Scientist: This site on bacterial peptide deformylase mixes acidic loops and exposed backbone with aromatic and aliphatic side chains. How does a minibinder cover the greasy parts while compensating the polar groups for the water they lose?

The target is: MLKKIVIYPDSVLKKASEEIADIDGAVVGLARDMAETMYAAPGIGLAAPQVGVLKRIVVLDVPLDEDRTSGLIKLANPVLVESEGEVDWEEGCLSLPGLYENVRRRAKVLVKGIDIETGREREIEADGLLAIALQHEIDHLDGVLFIDRLSPLKRKLALKKYQKLLEERAKEL

The 63-residue starting binder is: MPSLYAFLEYVLAKFKGKSLEPAIKFLKKAAKKVKPGSPEYVFLLVAMRDVRERYKEEEEKKQ

A model of the two together, with the target as the first chain:
């Protein structure tokens, strides 16, 4: 089932999400709905707060190159275990439509979580766009948006751009 | 930048009735014209993912 994507400045996007104790039918169903919503948007990742649910669930399907993707990843309780290096990447977010900003991220990461499909622990070693997307989605679970990674001045300018984009969307309705 | 949904529908319409290969070749050619890692490049990679998925769905419907 398609879910409505929550748009900044909705307060749910700034709240911490709760850990998943058990992979039950509700968690499996939510992750499926989140994946459907991500593909329909379309996007490469989505966190449960972006559909109004404060649970530590993320879904991703990230292109690795012109021929391969990560496949569909559905994780509960993902944590960044290790990281190294830095890279700047121009990021966007489905919850801040039309806004793109350069964000500094760790270049390589090791993420642990529970694979919602199998119920087993999973480790994901990532670089490139997958590393960036994992960090971006995990930040959502802590109420952190990609604009919160900018300098105070750049964040202010980004919010001015976003306000203008919102006003243009309102005129089209 | 046009929405990815609108661009996806454009590509699917452009290559209607053809195999997957010409559509992917078109997208790969477009990707060569942009900076790797740019938002435009990522947009084209996502388009390739989604075009492949749409062709796979069509093949399954024939069976």
């Amino acid at each position: 089932m398609l879910k409505k994507i929550v748009i900044y400045p909705d307060s749910v996007l700034k709240k911490a999400s709760e850990e998943i104790a058990d992979i039950d039918g509700a968690v499996v169903g939510l992750a499926r709905d989140m994946a459907e919503t991500m593909y329909a948007a379309p996007g490469i990742g989505l966190a449960a707060p972006q559909v109004g649910v404060l649970k530590r669930i993320v879904v991703l399907d990230v292109p690795l190159d012109e021929d391969r993707t990560s496949g569909l990843i559905k994780l509960a309780n993902p944590v960044l275990v290790e990281s190294e290096g830095e890279v700047d990447w121009e990021e966007g977010c489905l919850s801040l439509p039309g806004l793109y900003e350069n964000v500094r991220r760790r270049a390589k990461v090791l993420v642990k979580g529970i694979d919602i499909e199998t119920g087993r622990e999973r480790e994901i070693e990532a670089d490139g766009l997958l590393a960036i997307a994992l960090q971006h989605e995990i930040d959502h679970l802590d109420g952190v948006l990609f604009i919160d990674r900018l300098s105070p001045l750049k964040r202010k300018l980004a919010l001015k751009k976003y306000q203008k984009l919102l006003e243009e969307r309102a005129k089209e309705l | 930048m046009p929405s990815l949904y609108a661009f996806l529908e454009y590509v699917l319409a452009k290559f209607k009735g053809k195999s997957l290969e010409p559509a992917i070749k078109f997208l790969k050619k477009a990707a060569k014209k942009v900076k790797p890692g740019s938002p435009e490049y990522v947009f084209l990679l996502v388009a390739m993912r989604d075009v492949r998925e749409r062709y796979k769905e069509e093949e399954e419907k024939k069976q």

Colleague: We can compare each mutant with the current lead. All structures and outcomes here are computed, with a model's score standing in for a binding measurement.

Scientist: Take p.Arg49Ile + p.Asp50Gly, in binder helix 3. What do the original residues touch, and how does the mutant fare?

Colleague: Arg49 lies against target Tyr39 and Thr69 and hydrogen-bonds to the backbone of target Gly43 and Asp61, while Asp50 grazes target Pro42. The mutant is far inferior by the score and cannot be placed reliably. Losing those hydrogen bonds may be responsible, though glycine could also weaken the helix.

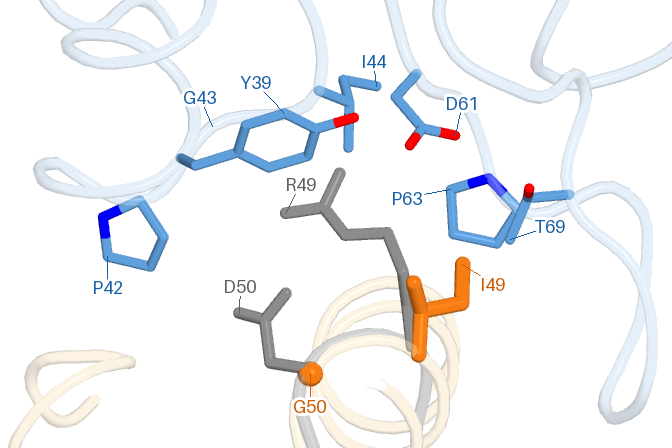
The p.Arg49Ile + p.Asp50Gly mutant is overlaid on the earlier pose, with old side chains gray, new ones orange, and target residues including Tyr39, Gly43 and Asp61 blue. In every panel, a dashed line is a polar contact in that particular model; only those that persist from model to model count as bonds in the text.

Scientist: In helix 1, binder Tyr5 just brushes target Pro42. What about p.Tyr5Ile?

Colleague: It scores about level, so tyrosine stays. Isoleucine skims target Ala40, Ala41 and Pro42, apparently trading one marginal contact for another.

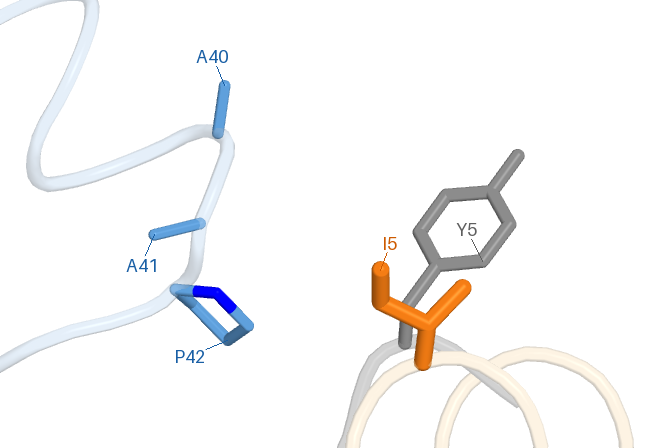
The p.Tyr5Ile swap appears beside target Ala40, Ala41 and Pro42.

Scientist: Binder Lys28, in helix 2, rests on target Glu66 and forms a salt bridge with target Asp67. How does p.Lys28His do?

Colleague: By the score it is far inferior, and its position on the target is uncertain. Histidine is shorter and mostly neutral, so it probably cannot maintain the salt bridge.

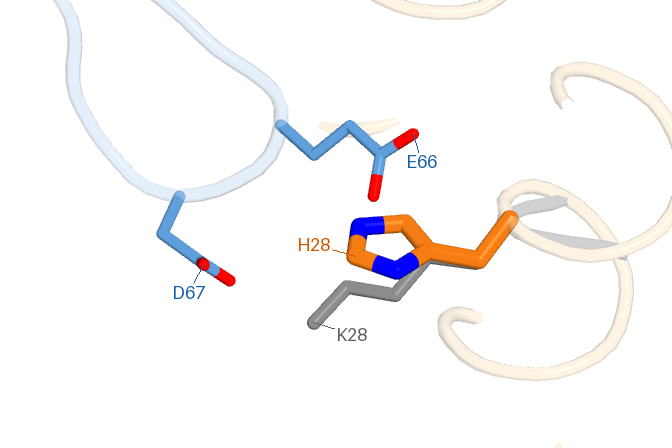
The p.Lys28His mutant is overlaid on the earlier pose near target Glu66 and Asp67.

Scientist: And p.Leu4Phe + p.Lys28Thr? That replaces the same lysine, plus a helix 1 leucine touching target Pro42.

Colleague: That mutant is inferior, with no dependable pose. Threonine also lacks lysine's reach and charge, but its effect cannot be separated from the phenylalanine's.

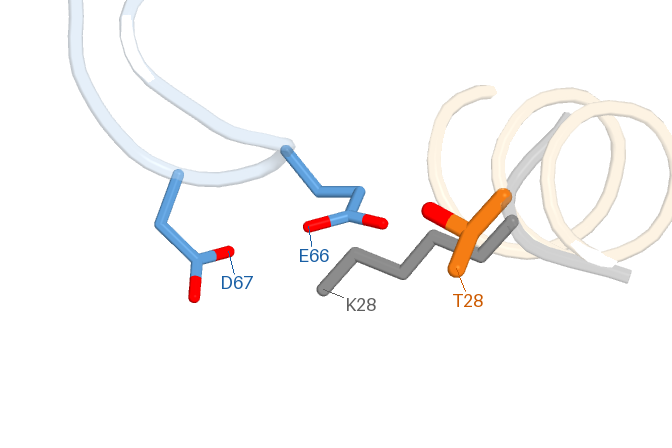
The p.Lys28Thr swap is shown with target Glu66 and Asp67.

Scientist: What does p.Arg49His do by itself, at the arginine that bonds to the target backbone?

Colleague: It comes out far inferior, without a trustworthy placement. Histidine can donate hydrogen bonds, but is probably too short to bridge target Gly43 and Asp61.

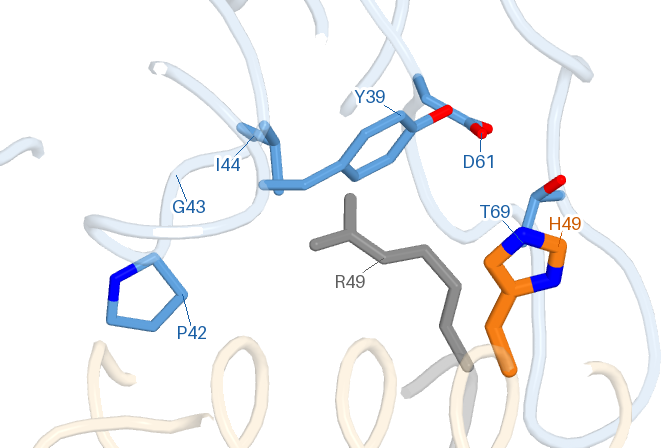
Target Tyr39, Gly43, Asp61 and Thr69 are drawn around p.Arg49His.

Scientist: In helix 3, binder Pro39 meets target Glu90, and binder Val42 meets target Leu129. What comes of p.Pro39Ile + p.Val42Met?

Colleague: The score rates it far inferior. No reliable complex emerges, and this pair alone cannot tell us which swap is at fault.

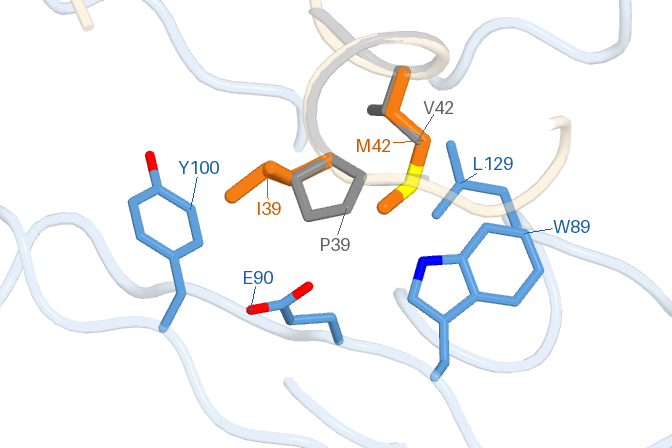
The p.Pro39Ile + p.Val42Met mutant is overlaid on the earlier pose by target Trp89, Glu90, Tyr100 and Leu129.

Scientist: Along that helix, Leu45 contacts target Pro63 and Glu66, and binder Met48 shares that glutamate. How about p.Leu45Tyr + p.Met48Tyr?

Colleague: It is far inferior to the starting design, and its docking is unresolved. Two bulky rings may not fit where aliphatic chains lie against this target loop.

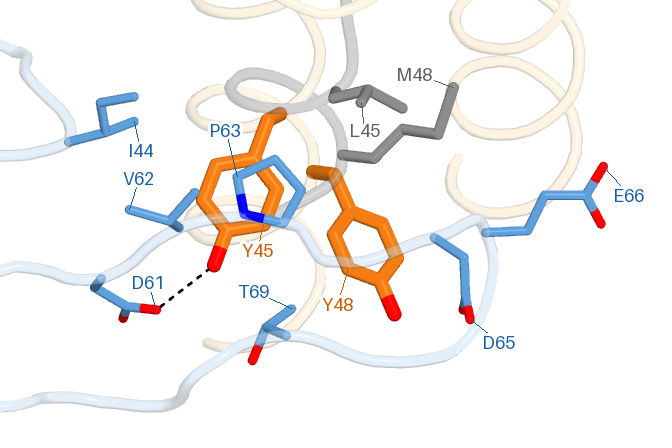
The p.Leu45Tyr + p.Met48Tyr swaps appear with target residues including Pro63, Asp65 and Glu66.

Scientist: Suppose the proline against target Glu90 changes alone, as p.Pro39Ile?

Colleague: This mutant is far superior by the score and becomes the current lead. Binder Ile39 nestles against target Glu90 and Tyr100, and its backbone hydrogen-bonds to Glu90. Binder Gly37 gains a backbone-to-backbone bond with Glu90 too, and binder Tyr5 settles onto target Pro42, although binder Glu40 now sits near Glu90's like charge.

Proline has no amide hydrogen, so replacing it plausibly supplies a donor for this target strand. The result also points to p.Val42Met as the problem in the earlier pair, perhaps through crowding.

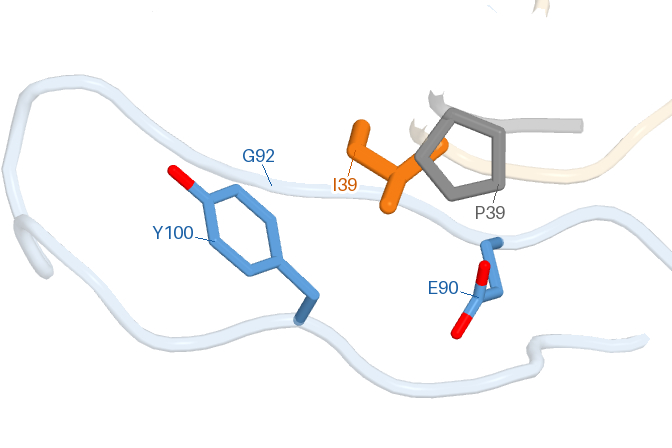
The p.Pro39Ile swap is shown with target Glu90, Gly92 and Tyr100.

Scientist: Binder Glu53, in helix 3, has no consistent partner on the target. What happens with p.Glu53Met?

Colleague: It is superior, and the swap is carried forward. Methionine leans on target Tyr39, whose ring likely suits a flexible nonpolar chain better than a carboxylate.

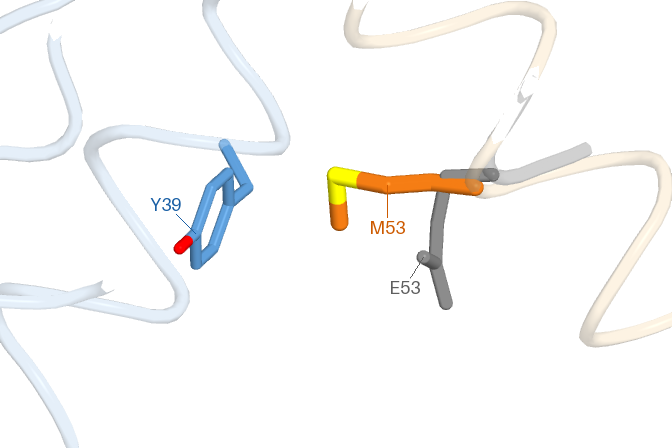
Target Tyr39 is drawn beside p.Glu53Met.

Scientist: On this background, what does p.Arg49His do? The arginine still touches target Tyr39 and Thr69 and bonds to the target backbone.

Colleague: Again the result is far inferior, with no credible pose. The gains elsewhere apparently cannot substitute for that arginine.

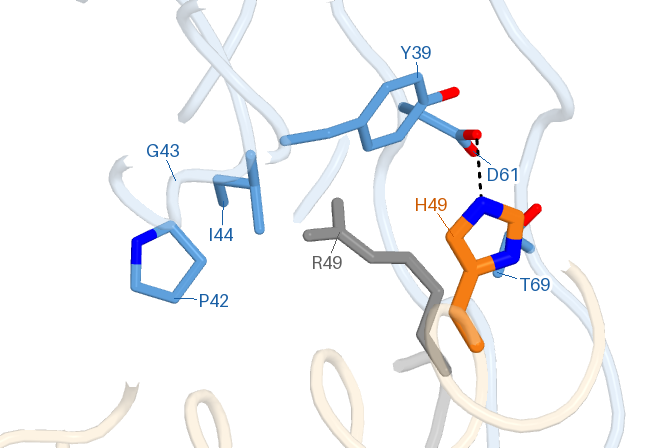
The p.Arg49His swap appears among target Tyr39, Gly43, Asp61 and Thr69.

Scientist: Then p.Phe43Leu + p.Arg49Ile, changing that arginine and a helix 3 phenylalanine lying against target Tyr100?

Colleague: Far inferior by the score, and too uncertain in placement to read contacts. Every mutant lacking Arg49 fares similarly, so this says little about binder Phe43 itself.

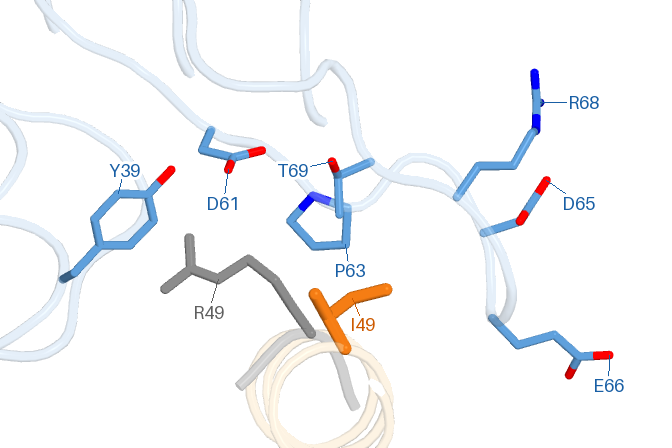
The p.Arg49Ile swap is shown with target residues including Tyr39, Asp61 and Thr69.

Scientist: Binder Leu45 still sits on target Pro63 and Glu66. What does p.Leu45Lys give?

Colleague: A far inferior mutant. Lysine touches target Pro63 and Asp65, but no salt bridge appears. The position probably needs a nonpolar fit despite the surrounding acids, since partly burying an unpaired charge is costly.

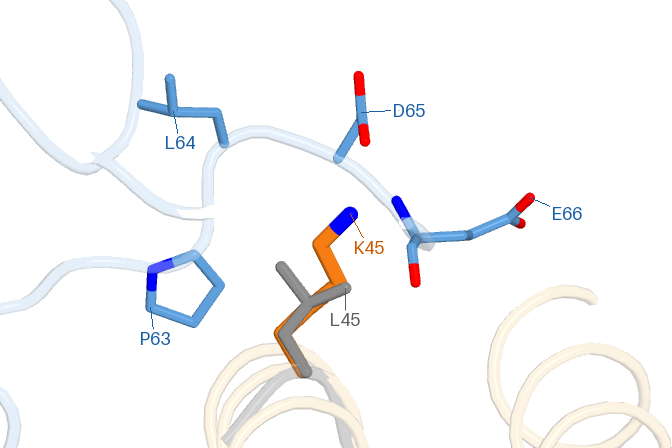
Target Pro63, Leu64, Asp65 and Glu66 are drawn with p.Leu45Lys.

Scientist: In the binder loop before helix 3, Gly37 has its backbone bond to target Glu90, which binder Ser38 only grazes. How does p.Gly37Lys + p.Ser38Thr compare?

Colleague: By the score it is superior, and both swaps join the current lead. Lys37 keeps the backbone bond and lies across target Val87 and Trp89. Thr38 still only grazes Glu90, and binder Ile39 loses its packing there. Lysine's long hydrocarbon stem may supply the gain, but neither swap is tested alone.

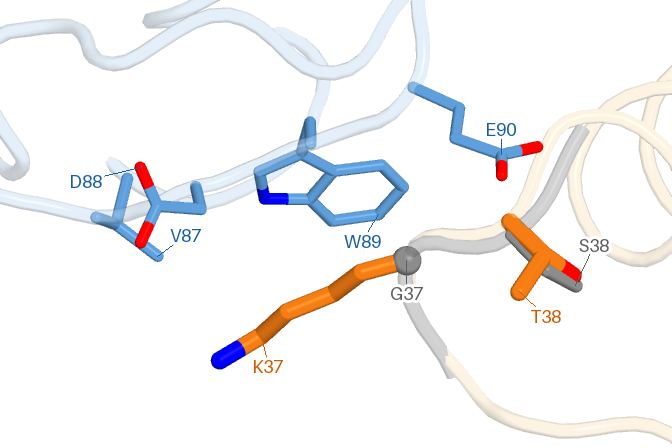
The p.Gly37Lys + p.Ser38Thr swaps appear beside target Val87, Asp88, Trp89 and Glu90.

Scientist: Binder Ala31, in helix 2, hardly reaches target Glu66. What about p.Ala31His?

Colleague: The score is essentially unchanged, so alanine stays. Histidine rests against Glu66 and hydrogen-bonds to it, and binder Leu45 picks up target Asp65. The contacts do not explain why no gain follows.

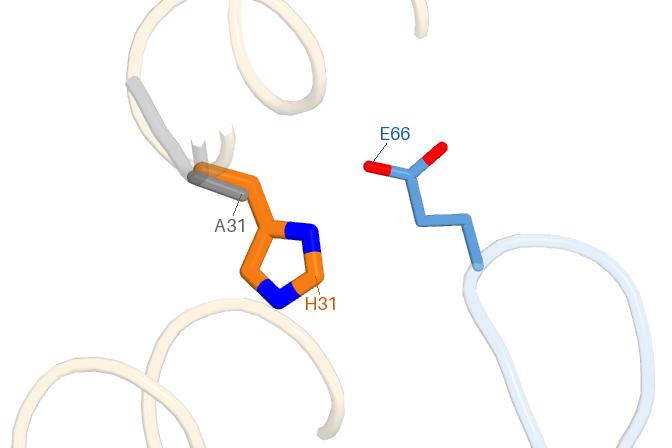
Target Glu66 is shown next to p.Ala31His.

Scientist: And p.Ser3Asp, at a binder loop residue with no lasting target contact?

Colleague: It is comparable to the current lead and is not kept. Aspartate finds no steady partner either, which likely explains the indifference.

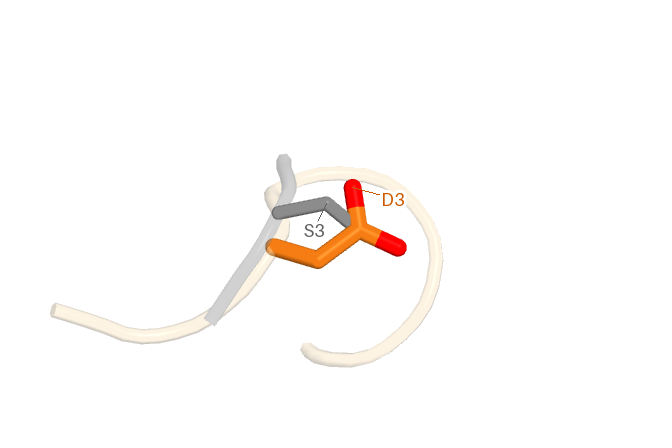
The p.Ser3Asp swap has no target residue near enough to draw.

Scientist: Binder Thr38 brushes target Glu90, while binder Ile39 bonds to it and touches target Tyr100. What follows from p.Thr38Ser + p.Ile39Pro?

Colleague: The mutant is inferior by the score. Ser38 has no steady contact, and Pro39 touches target Glu90 and Tyr100 without the hydrogen bond. Binder Lys37 loses its backbone bond and its contact with target Val87, and binder Tyr5 no longer packs against target Pro42. This fits proline disrupting the backbone pairing, though serine may contribute.

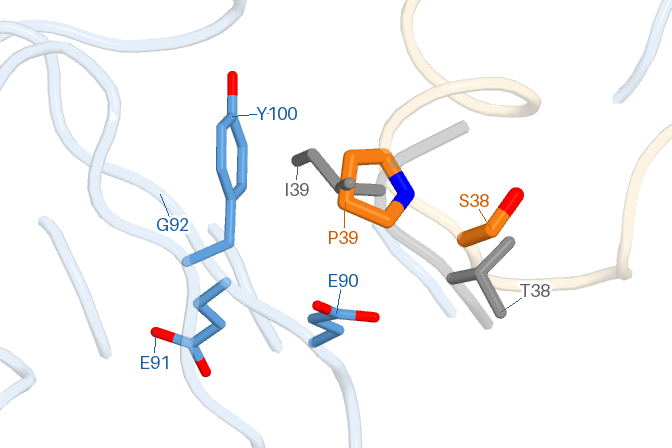
The p.Thr38Ser + p.Ile39Pro swaps are drawn with target Glu90, Glu91, Gly92 and Tyr100.

Scientist: Which design is best overall?

Colleague: The one carrying p.Gly37Lys + p.Ser38Thr + p.Pro39Ile + p.Glu53Met. It is far superior to the start by the score, and its interface is predicted with confidence.

Its sequence is: MPSLYAFLEYVLAKFKGKSLEPAIKFLKKAAKKVKPKTIEYVFLLVAMRDVRMRYKEEEEKKQ

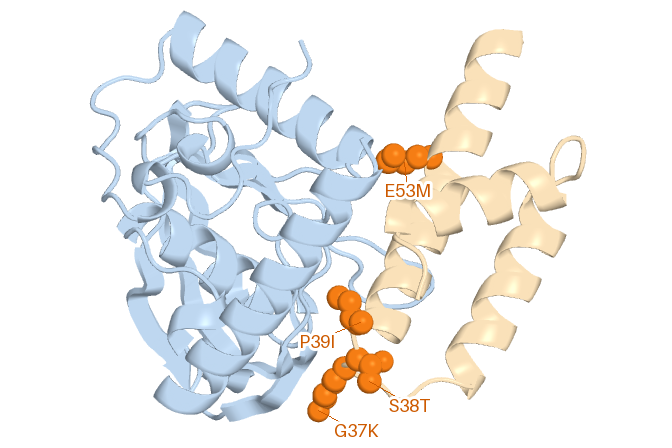
The whole final complex shows the target in pale blue and the binder in pale orange, with side chains that differ from the start as orange spheres.

Scientist: So what does this target want from a binder?

Colleague: The predictions favor an interface carried mainly by helix 3 and the loop before it. Binder position 49 calls for arginine, reaching the backbone of target Gly43 and Asp61. Position 28 favors lysine, paired with target Asp67. Binder Arg52 shares that partner, though no mutant tests it. Backbone bonds from binder positions 37 and 39 to target Glu90 are favored, with isoleucine at 39 against target Tyr100, and binder Lys37 and Thr38 are preferred as a pair.

Around those polar anchors, the predictions favor fitted nonpolar chains: binder Met53 on target Tyr39, binder Leu45 on target Pro63, and binder Val42 on target Trp89 and Leu129. They disfavor proline at binder position 39, methionine at 42, lysine at 45, tyrosines together at 45 and 48, and shorter, uncharged replacements at 28 or 49.